User: The target is single-stranded DNA-binding protein from Francisella sp. SYW-9.

Target: MSTLNRLTLIGRLGQDPEVKTTEKGLKIANFSIATNGGSKDNPTTTWHRLTVFDKSAEFVEQYYHKGDLVLVDGELENRAYNDKDGNKKYQLQIKVRRTQPLSSARSTNNSDNIPTMEDLNTVDDIAY

Starting nanobody, numbered sequentially: EVQLVESGGGLVQAGGSLRLSCVASGINVRLETMAWYRQPPGNERDWVATIIGSSTVYADSVKGRFTVSRDNAKNTLYLQMNSLEPEDTATYYCWDFWRQIWGQGTLVTVSS

A model of the two together, with the target as the first chain:
């Protein structure tokens, strides 16, 4: 193995995840998170597009909401598509491998328990 | 088999300090994304801090008072807790992101 494509981010969701199911039954969740950067005098916000599949998509559908602080780890992809005029375009996205909620934006004095991927029994997806 | 064992909890007076340890086996602490969580009595488990590589991120409630570090030779994750308040009373858990494994927890009681 001579290459590595991995990144890890902590950021806040910009909107609730958008979830769909393919013809073959594959569940896909899409959402964006914001990270802060730049300097004190010139702050910046970077938006990252995330895609989550299968059991991880079920997890984020159930537990992730706009404003939540989450940890994601995954691979960067530059996904090609054709626009409405037939022109080839590219969109950076992150294929999420694993994610974890950190804080809920809906939290009050009586916040919900913070779940993990193990709450959905996802370990059997990778058995060999 | 992966195991995380927390220790170092106990009774401490407000304003005091305490260092928790999480000894890991079956994983290499240097390479892992790991976190501390805490569960106050009668309440839900709250995120405290996460360490990723050489970077750490803290919950607002503990920022400036708590510090996460590693000792790679001992394969141990630490949580240094300073300026403790009664609100810091909780069972503290070490957690590994990749394995989704919790330790058994160590109780910290901060008296006023």
């Amino acid at each position: 193995m001579s290459t590595l494509n991995r990144l890890t981010l902590i950021g806040r969701l910009g909107q609730d995840p958008e979830v769909k199911t393919t013809e073959k039954g594959l569940k896909i969740a899409n959402f964006s998170i914001a990270t802060n950067g730049g300097s004190k005098d010139n702050p910046t916000t970077t938006w990252h597009r995330l895609t989550v599949f299968d059991k991880s998509a079920e997890f984020v559908e159930q537990y992730y909401h706009k404003g939540d602080l989450v940890l994601v780890d995954g691979e960067l992809e530059n996904r090609a598509y054709n626009d409405k005029d037939g022109n080839k375009k590219y969109q950076l996205q992150i294929k999420v491998r694993r994610t974890q909620p950190l804080s809920s934006a809906r939290s009050t004095n009586n916040s919900d328990n913070i779940p993990t991927m193990e709450d959905l029994n996802t370990v059997d997806d990778i058995a060999y | 088999e992966v195991q995380l064992v927390e220790s170092g909890g106990g009774l401490v007076q407000a304003g005091g300090s305490l260092r928790l340890s999480c000894v890991a086996s079956g994983i290499n602490v240097r390479l892992e994304t790991m976190a501390w969580y805490r569960q106050p009595p009668g309440n839900e488990r709250d995120w405290v801090a996460t360490i990723i590589g050489s970077s750490t991120v803290y919950a607002d409630s503990v920022k400036g008072r708590f510090t996460v570090s590693r000792d790679n030779a001992k394969n141990t994750l630490y949580l240094q807790m300073n300026s403790l308040e009664p609100e810091d009373t909780a069972t503290y858990y070490c957690w590994d992101f990749w394995r989704q494994i919790w330790g058994q927890g160590t109780l910290v009681t901060v008296s006023s």

Expert: All structures and binding outcomes here are computed predictions, untested by experiment.

User: The first variant is F97→Q + Q100→W. Binder F97 rests against target L71, D73, R98, T99 and Q100. Binder Q100 meets target R98, M117 and E118, hydrogen-bonding to M117's backbone. Which way would binding move?

Expert: Downward, most likely, with no reliable pose predicted. Glutamine may cover target L71 poorly, and tryptophan may forfeit the hydrogen bond. The starting design remains the baseline.

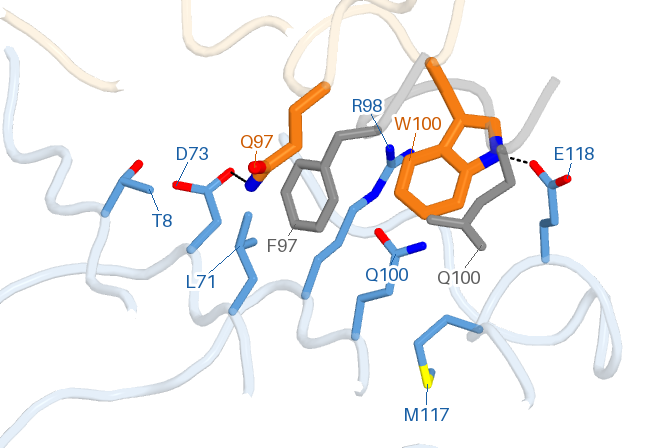
F97→Q + Q100→W, old side chains gray and new orange, with target L71, R98 and M117 in blue. The close-ups each come from a single predicted structure, whose polar contacts are dashed; some don't hold up in repeat predictions, and the text doesn't count them.

User: I can only afford improvements. Does T33→V + R99→Q qualify? Binder T33 grazes target L71, and binder R99 has no steady partner.

Expert: It doesn't; predicted binding falls and the placement is uncertain. Such sparse contacts don't explain the loss.

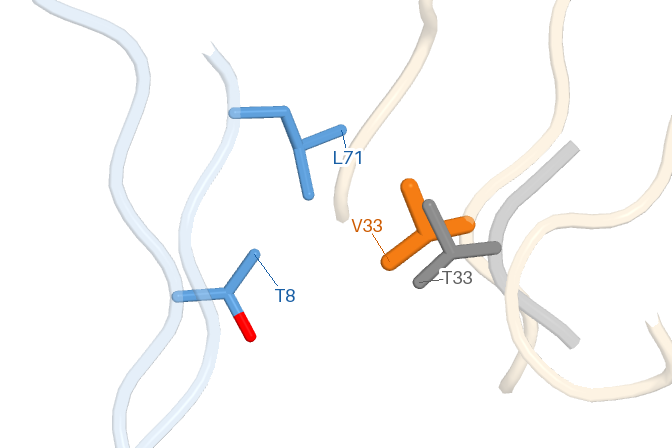
T33→V near target T8 and L71.

User: Does T50→E + F97→Y impair binding? Binder T50 brushes target L71 and L102, and F97 also touches that L71.

Expert: Yes, modelled binding is impaired, with no dependable pose. A charge beside two leucines could be costly, as could burying tyrosine's hydroxyl.

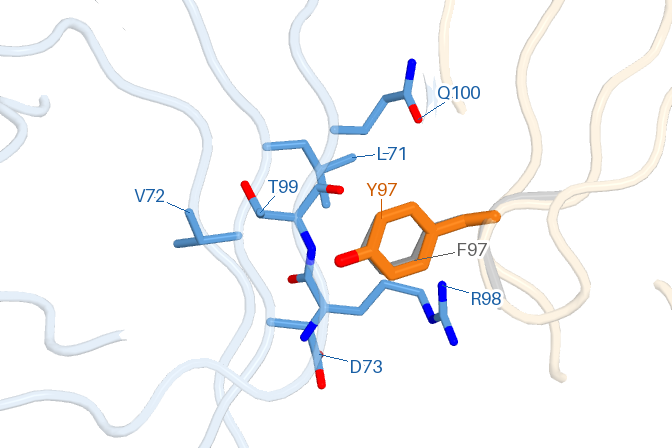
F97→Y laid onto the earlier pose, with target L71, D73 and R98.

User: Suppose the baseline acquires I52→Y, in CDR2, where isoleucine lies against target T8 and I10. Where does binding go?

Expert: Probably down. No clear pose emerges, but the ring may be too bulky to sit against this target strand.

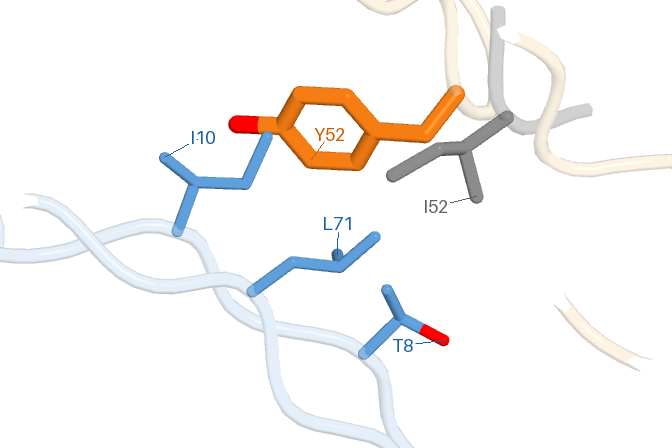
I52→Y beside target T8, I10 and L71.

User: Is T50→Y + F97→I worth paying for? Binder T50 skims target L71 and L102, while F97 spans target L71, D73 and R98 through Q100.

Expert: No, expected binding drops and the pose is unresolved. Tyrosine might crowd the leucines, though this pair cannot show which edit is responsible.

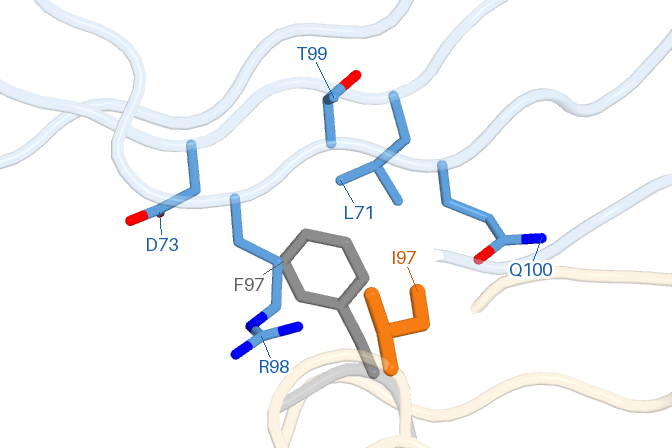
F97→I overlaid on the earlier pose, with target L71, R98 and Q100.

User: Does F97→W alone, on that same patch of target strands, hurt binding?

Expert: Yes, in the prediction, which finds no convincing placement. The larger double ring plausibly overfills the space available to this CDR3 residue.

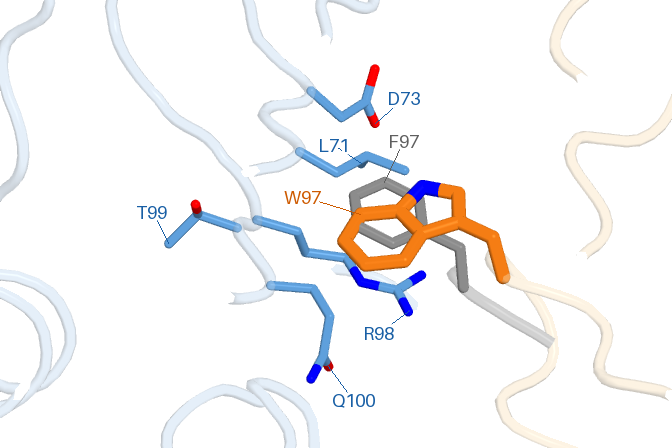
F97→W among target L71, D73, R98 and Q100.

User: What would T33→P + V57→L do? Binder T33 lightly touches target L71, and binder V57 leans on target I10.

Expert: Most likely weaken binding, leaving the pose uncertain. Proline could distort CDR1, or the longer leucine could fit poorly against I10.

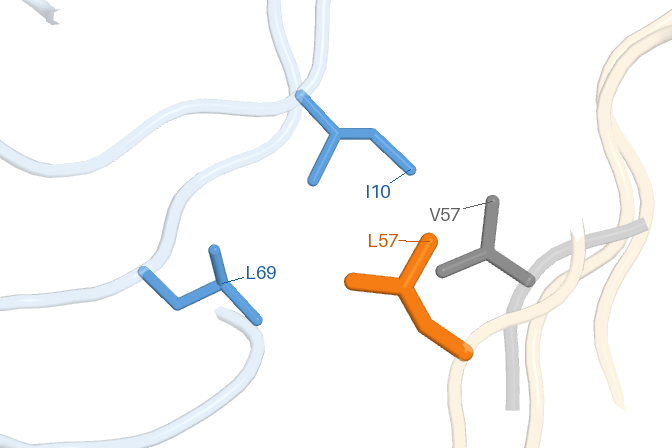
V57→L near target I10 and L69.

User: Does T33→G + I52→R count as an improvement? The threonine just reaches target L71, and the isoleucine contacts target T8 and I10.

Expert: It doesn't; computed binding declines, without a settled pose. Glycine may loosen the loop, while arginine brings length and charge to a largely nonpolar spot.

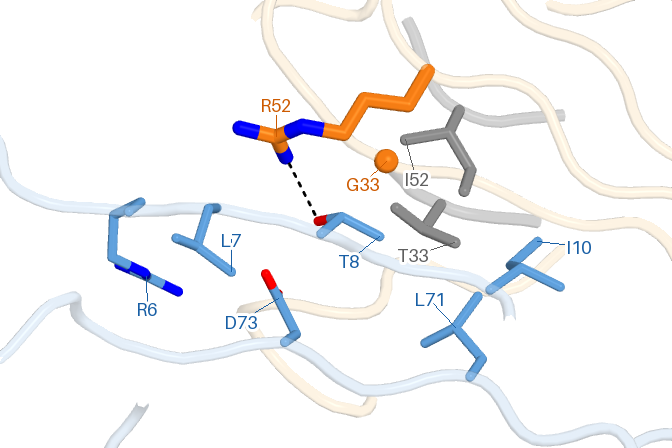
T33→G + I52→R with target R6, T8, I10 and L71.

User: Is W95→R + F97→W harmful? Binder W95 lies on target Q100 and T116, and F97 shares that glutamine.

Expert: Yes, predicted binding suffers and no trustworthy pose appears. F97→W is already unfavorable alone, so arginine's own effect is unknown.

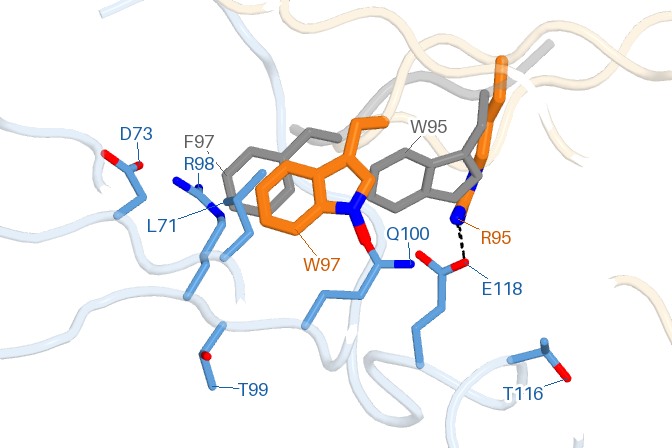
W95→R + F97→W with target L71, Q100 and T116.

User: Which direction would T50→I + Q100→H take binding? Binder T50 hardly reaches target L71 and L102, while binder Q100 contacts target R98, M117 and E118.

Expert: Upward, most likely, making this the new baseline. I50 settles against target I10 and L102. H100 meets target T116 and E118, without the hydrogen bond to M117. Binder W95 trades target T116 for L71, and binder W98 gains target R97. Isoleucine plausibly fills a hydrophobic gap, though this variant alone cannot assign credit.

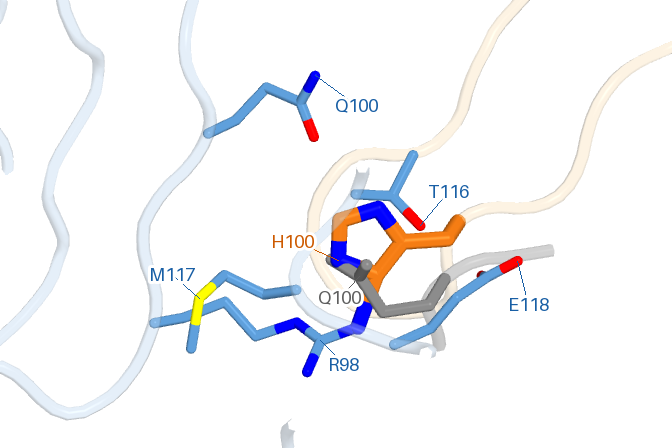
Q100→H with target R98, T116, M117 and E118.

User: Does reverting with H100→Q earn a place in my budget? The histidine touches target T116 and E118.

Expert: It doesn't; predicted binding is about flat, so H100 stays. Glutamine keeps only target E118. Since either residue serves alongside I50, the preceding gain probably comes from T50→I.

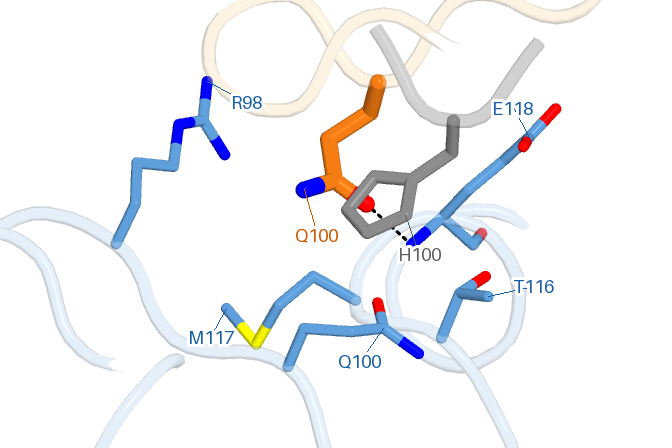
H100→Q near target T116 and E118.

User: Does W95→Y + W98→Y impair binding? Binder W95 contacts target L71 and Q100. Binder W98 contacts target D73, R97 and R98, with a backbone hydrogen bond to that last arginine.

Expert: Yes, modelled binding weakens and the placement becomes unreliable. Smaller rings may cover the strands less fully, but either edit could be responsible.

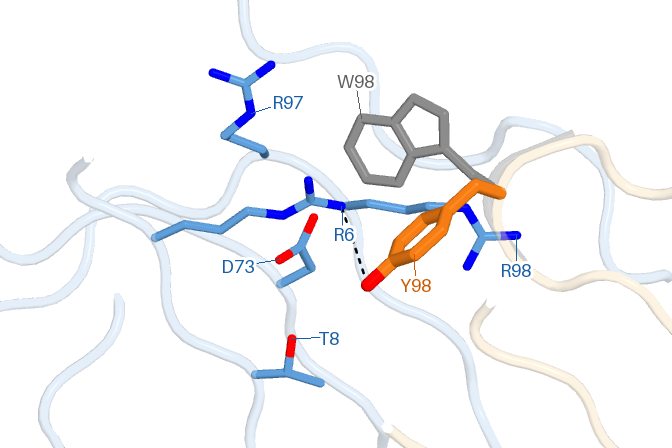
W98→Y with target D73, R97 and R98.

User: If the baseline acquires R99→W + H100→F, what happens? Binder R99 grazes target R98, and H100 sits against target T116 and E118.

Expert: Binding is expected to fall sharply, with no credible pose. Two large hydrophobic rings may be ill suited to the charged surroundings of target R98 and E118.

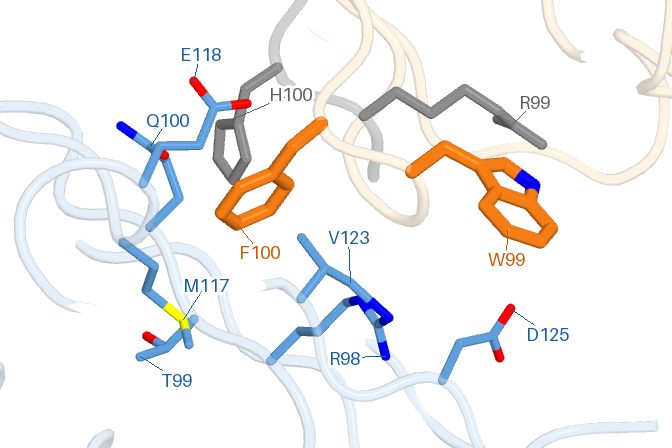
R99→W + H100→F near target R98, M117 and E118.

User: Would I52→L + R99→V be worth making? Binder I52 rests on target T8 and I10, while R99 only brushes target R98.

Expert: No, predicted binding drops steeply and the pose is undetermined. Leucine branches farther from the backbone and may fit differently, or CDR3 may depend on R99 in ways its contacts don't reveal.

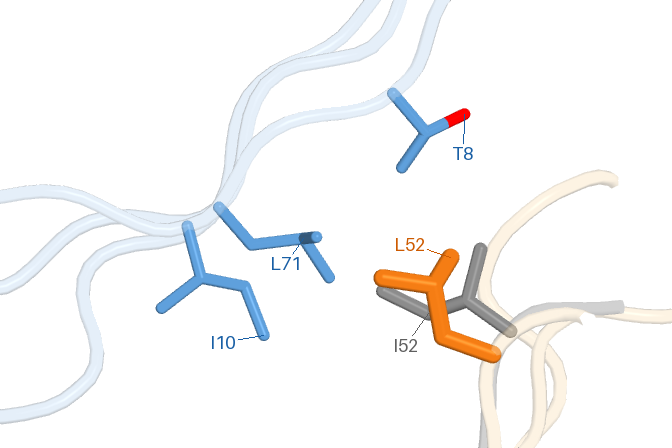
I52→L beside target T8 and I10.

User: Does R30→S + I52→V damage binding? Binder R30, in CDR1, has no lasting contact, and I52 touches target T8 and I10.

Expert: No, it improves predicted binding, and both edits join the baseline. S30 also lacks a steady partner, V52 keeps only target T8, and H100 loses target T116. These contacts don't explain the gain, and neither edit is isolated.

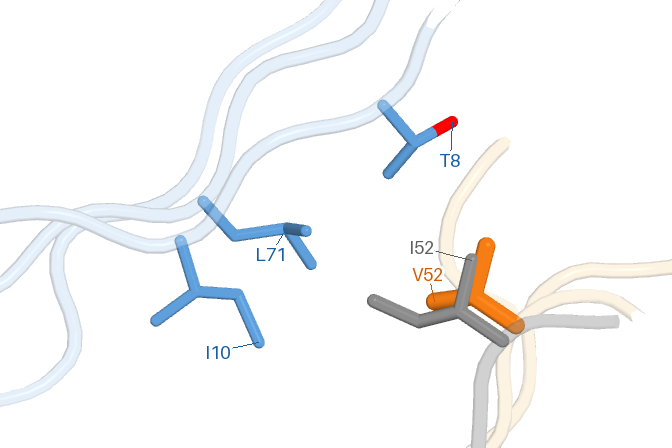
I52→V beside target T8, I10 and L71.

User: Where would F97→W move binding on this baseline? The phenylalanine still covers target L71, D73 and R98 through Q100.

Expert: Far downward, most likely, again without a reliable pose. A loss in both backgrounds supports the idea that tryptophan is too large here.

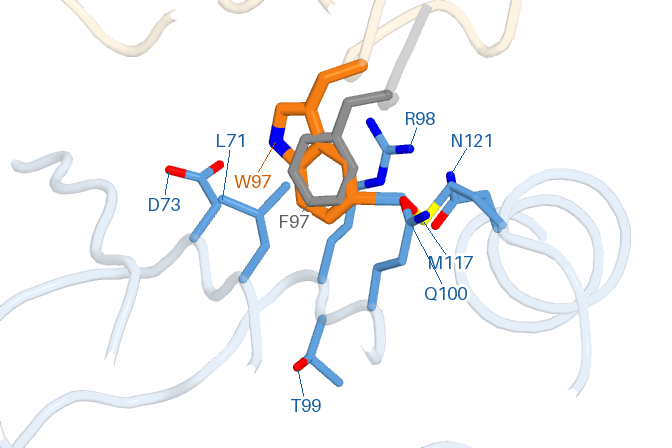
F97→W with target L71, R98, Q100 and M117.

User: Does V57→S + F97→H merit the expense? Binder V57 touches target I10, and F97 covers the patch around target L71.

Expert: It doesn't; computed binding is much weaker, with no clear placement. Both edits put polar groups against hydrophobic target residues, which probably makes burial less favorable.

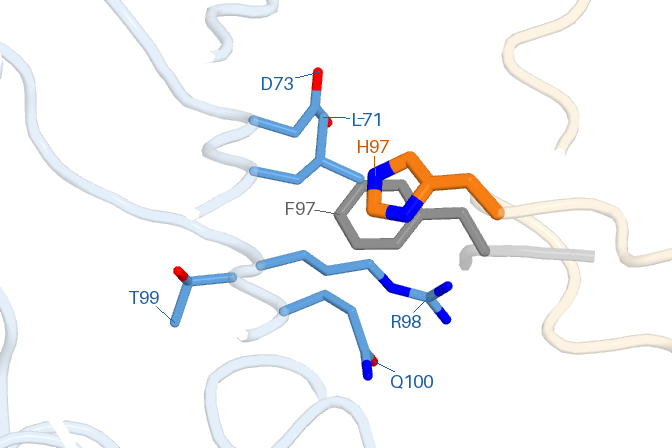
F97→H among target L71, D73 and Q100.

User: Does I50→Y + H100→S impair binding? Binder I50 contacts target I10 and L102. H100 now touches target E118 and hydrogen-bonds to target R98.

Expert: Yes, severely in the prediction, and the pose is unresolved. Tyrosine may overcrowd the hydrophobic patch, while serine may be too short to reach the arginine.

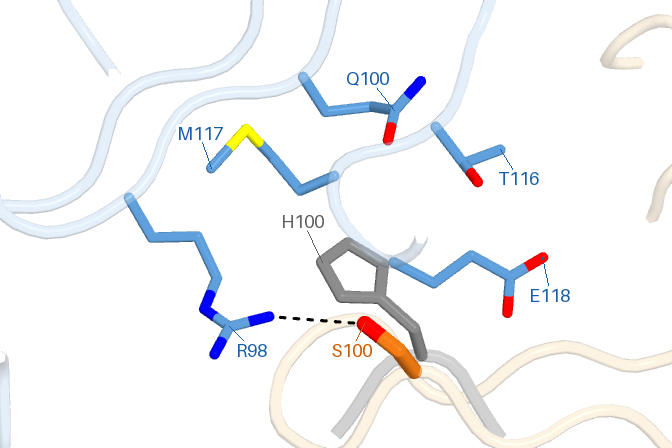
H100→S near target R98 and E118.

User: Suppose the baseline takes F97→I alone, replacing the ring against target L71, D73, R98, T99 and Q100. Which way does binding move?

Expert: Strongly upward, most likely, and this becomes the baseline. I97 keeps target L71 and Q100, and the pose shifts. Binder Y37 gains a hydrogen bond to target L102's backbone and a contact with target I114, while binder D46 hydrogen-bonds to target S103. Binder W47, V57 and W98 release target L102, I10 and R97, respectively.

A smaller hydrophobic side chain may let the nanobody reseat and engage its framework better. The earlier loss with T50→Y + F97→I could therefore reflect the tyrosine or the different background.

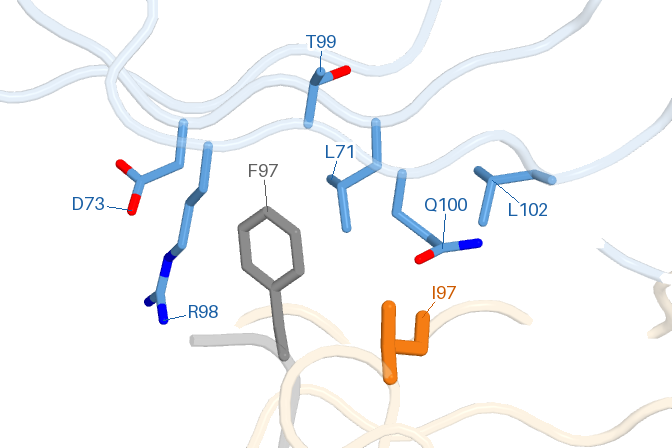
F97→I with target L71, Q100 and L102.

User: Which design is best overall, and what does this target want?

Expert: The best carries R30→S + T50→I + I52→V + F97→I + Q100→H. It is predicted to bind far better than the start, with a confidently modelled interface.

Final nanobody: EVQLVESGGGLVQAGGSLRLSCVASGINVSLETMAWYRQPPGNERDWVAIIVGSSTVYADSVKGRFTVSRDNAKNTLYLQMNSLEPEDTATYYCWDIWRHIWGQGTLVTVSS

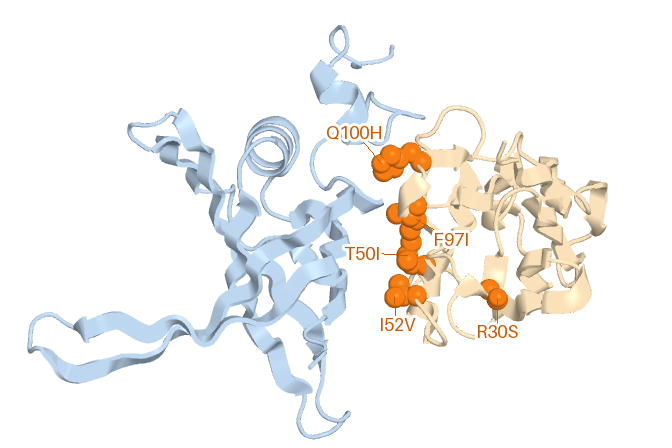
The final complex, with the target pale blue, the binder pale orange and side chains that differ from the start as orange spheres.

The predictions favor compact, branched hydrophobic side chains against the target's strands: binder I50 on target I10 and L102, V52 on target T8, and I97 on target L71 and Q100. The evidence is clearest for the two isoleucines.

Aromatic residues surround that core. Binder W98 covers target L71, D73 and R98 through Q100, and binder W47 meets target L69. Binder Y37, W95 and W102 gather around I114 in a target loop, while binder Y37 and D46 supply hydrogen bonds. Binder position 100, ending up against target T116, accepts histidine or glutamine where the two are compared.

The predictions argue against extra bulk, specifically tyrosine at binder position 52 and tryptophan at 97. More tentatively, because the edits come in pairs, they disfavor polar or charged replacements in the hydrophobic core, tyrosine at 50, and replacing binder T33, V57, W95, W98 or R99.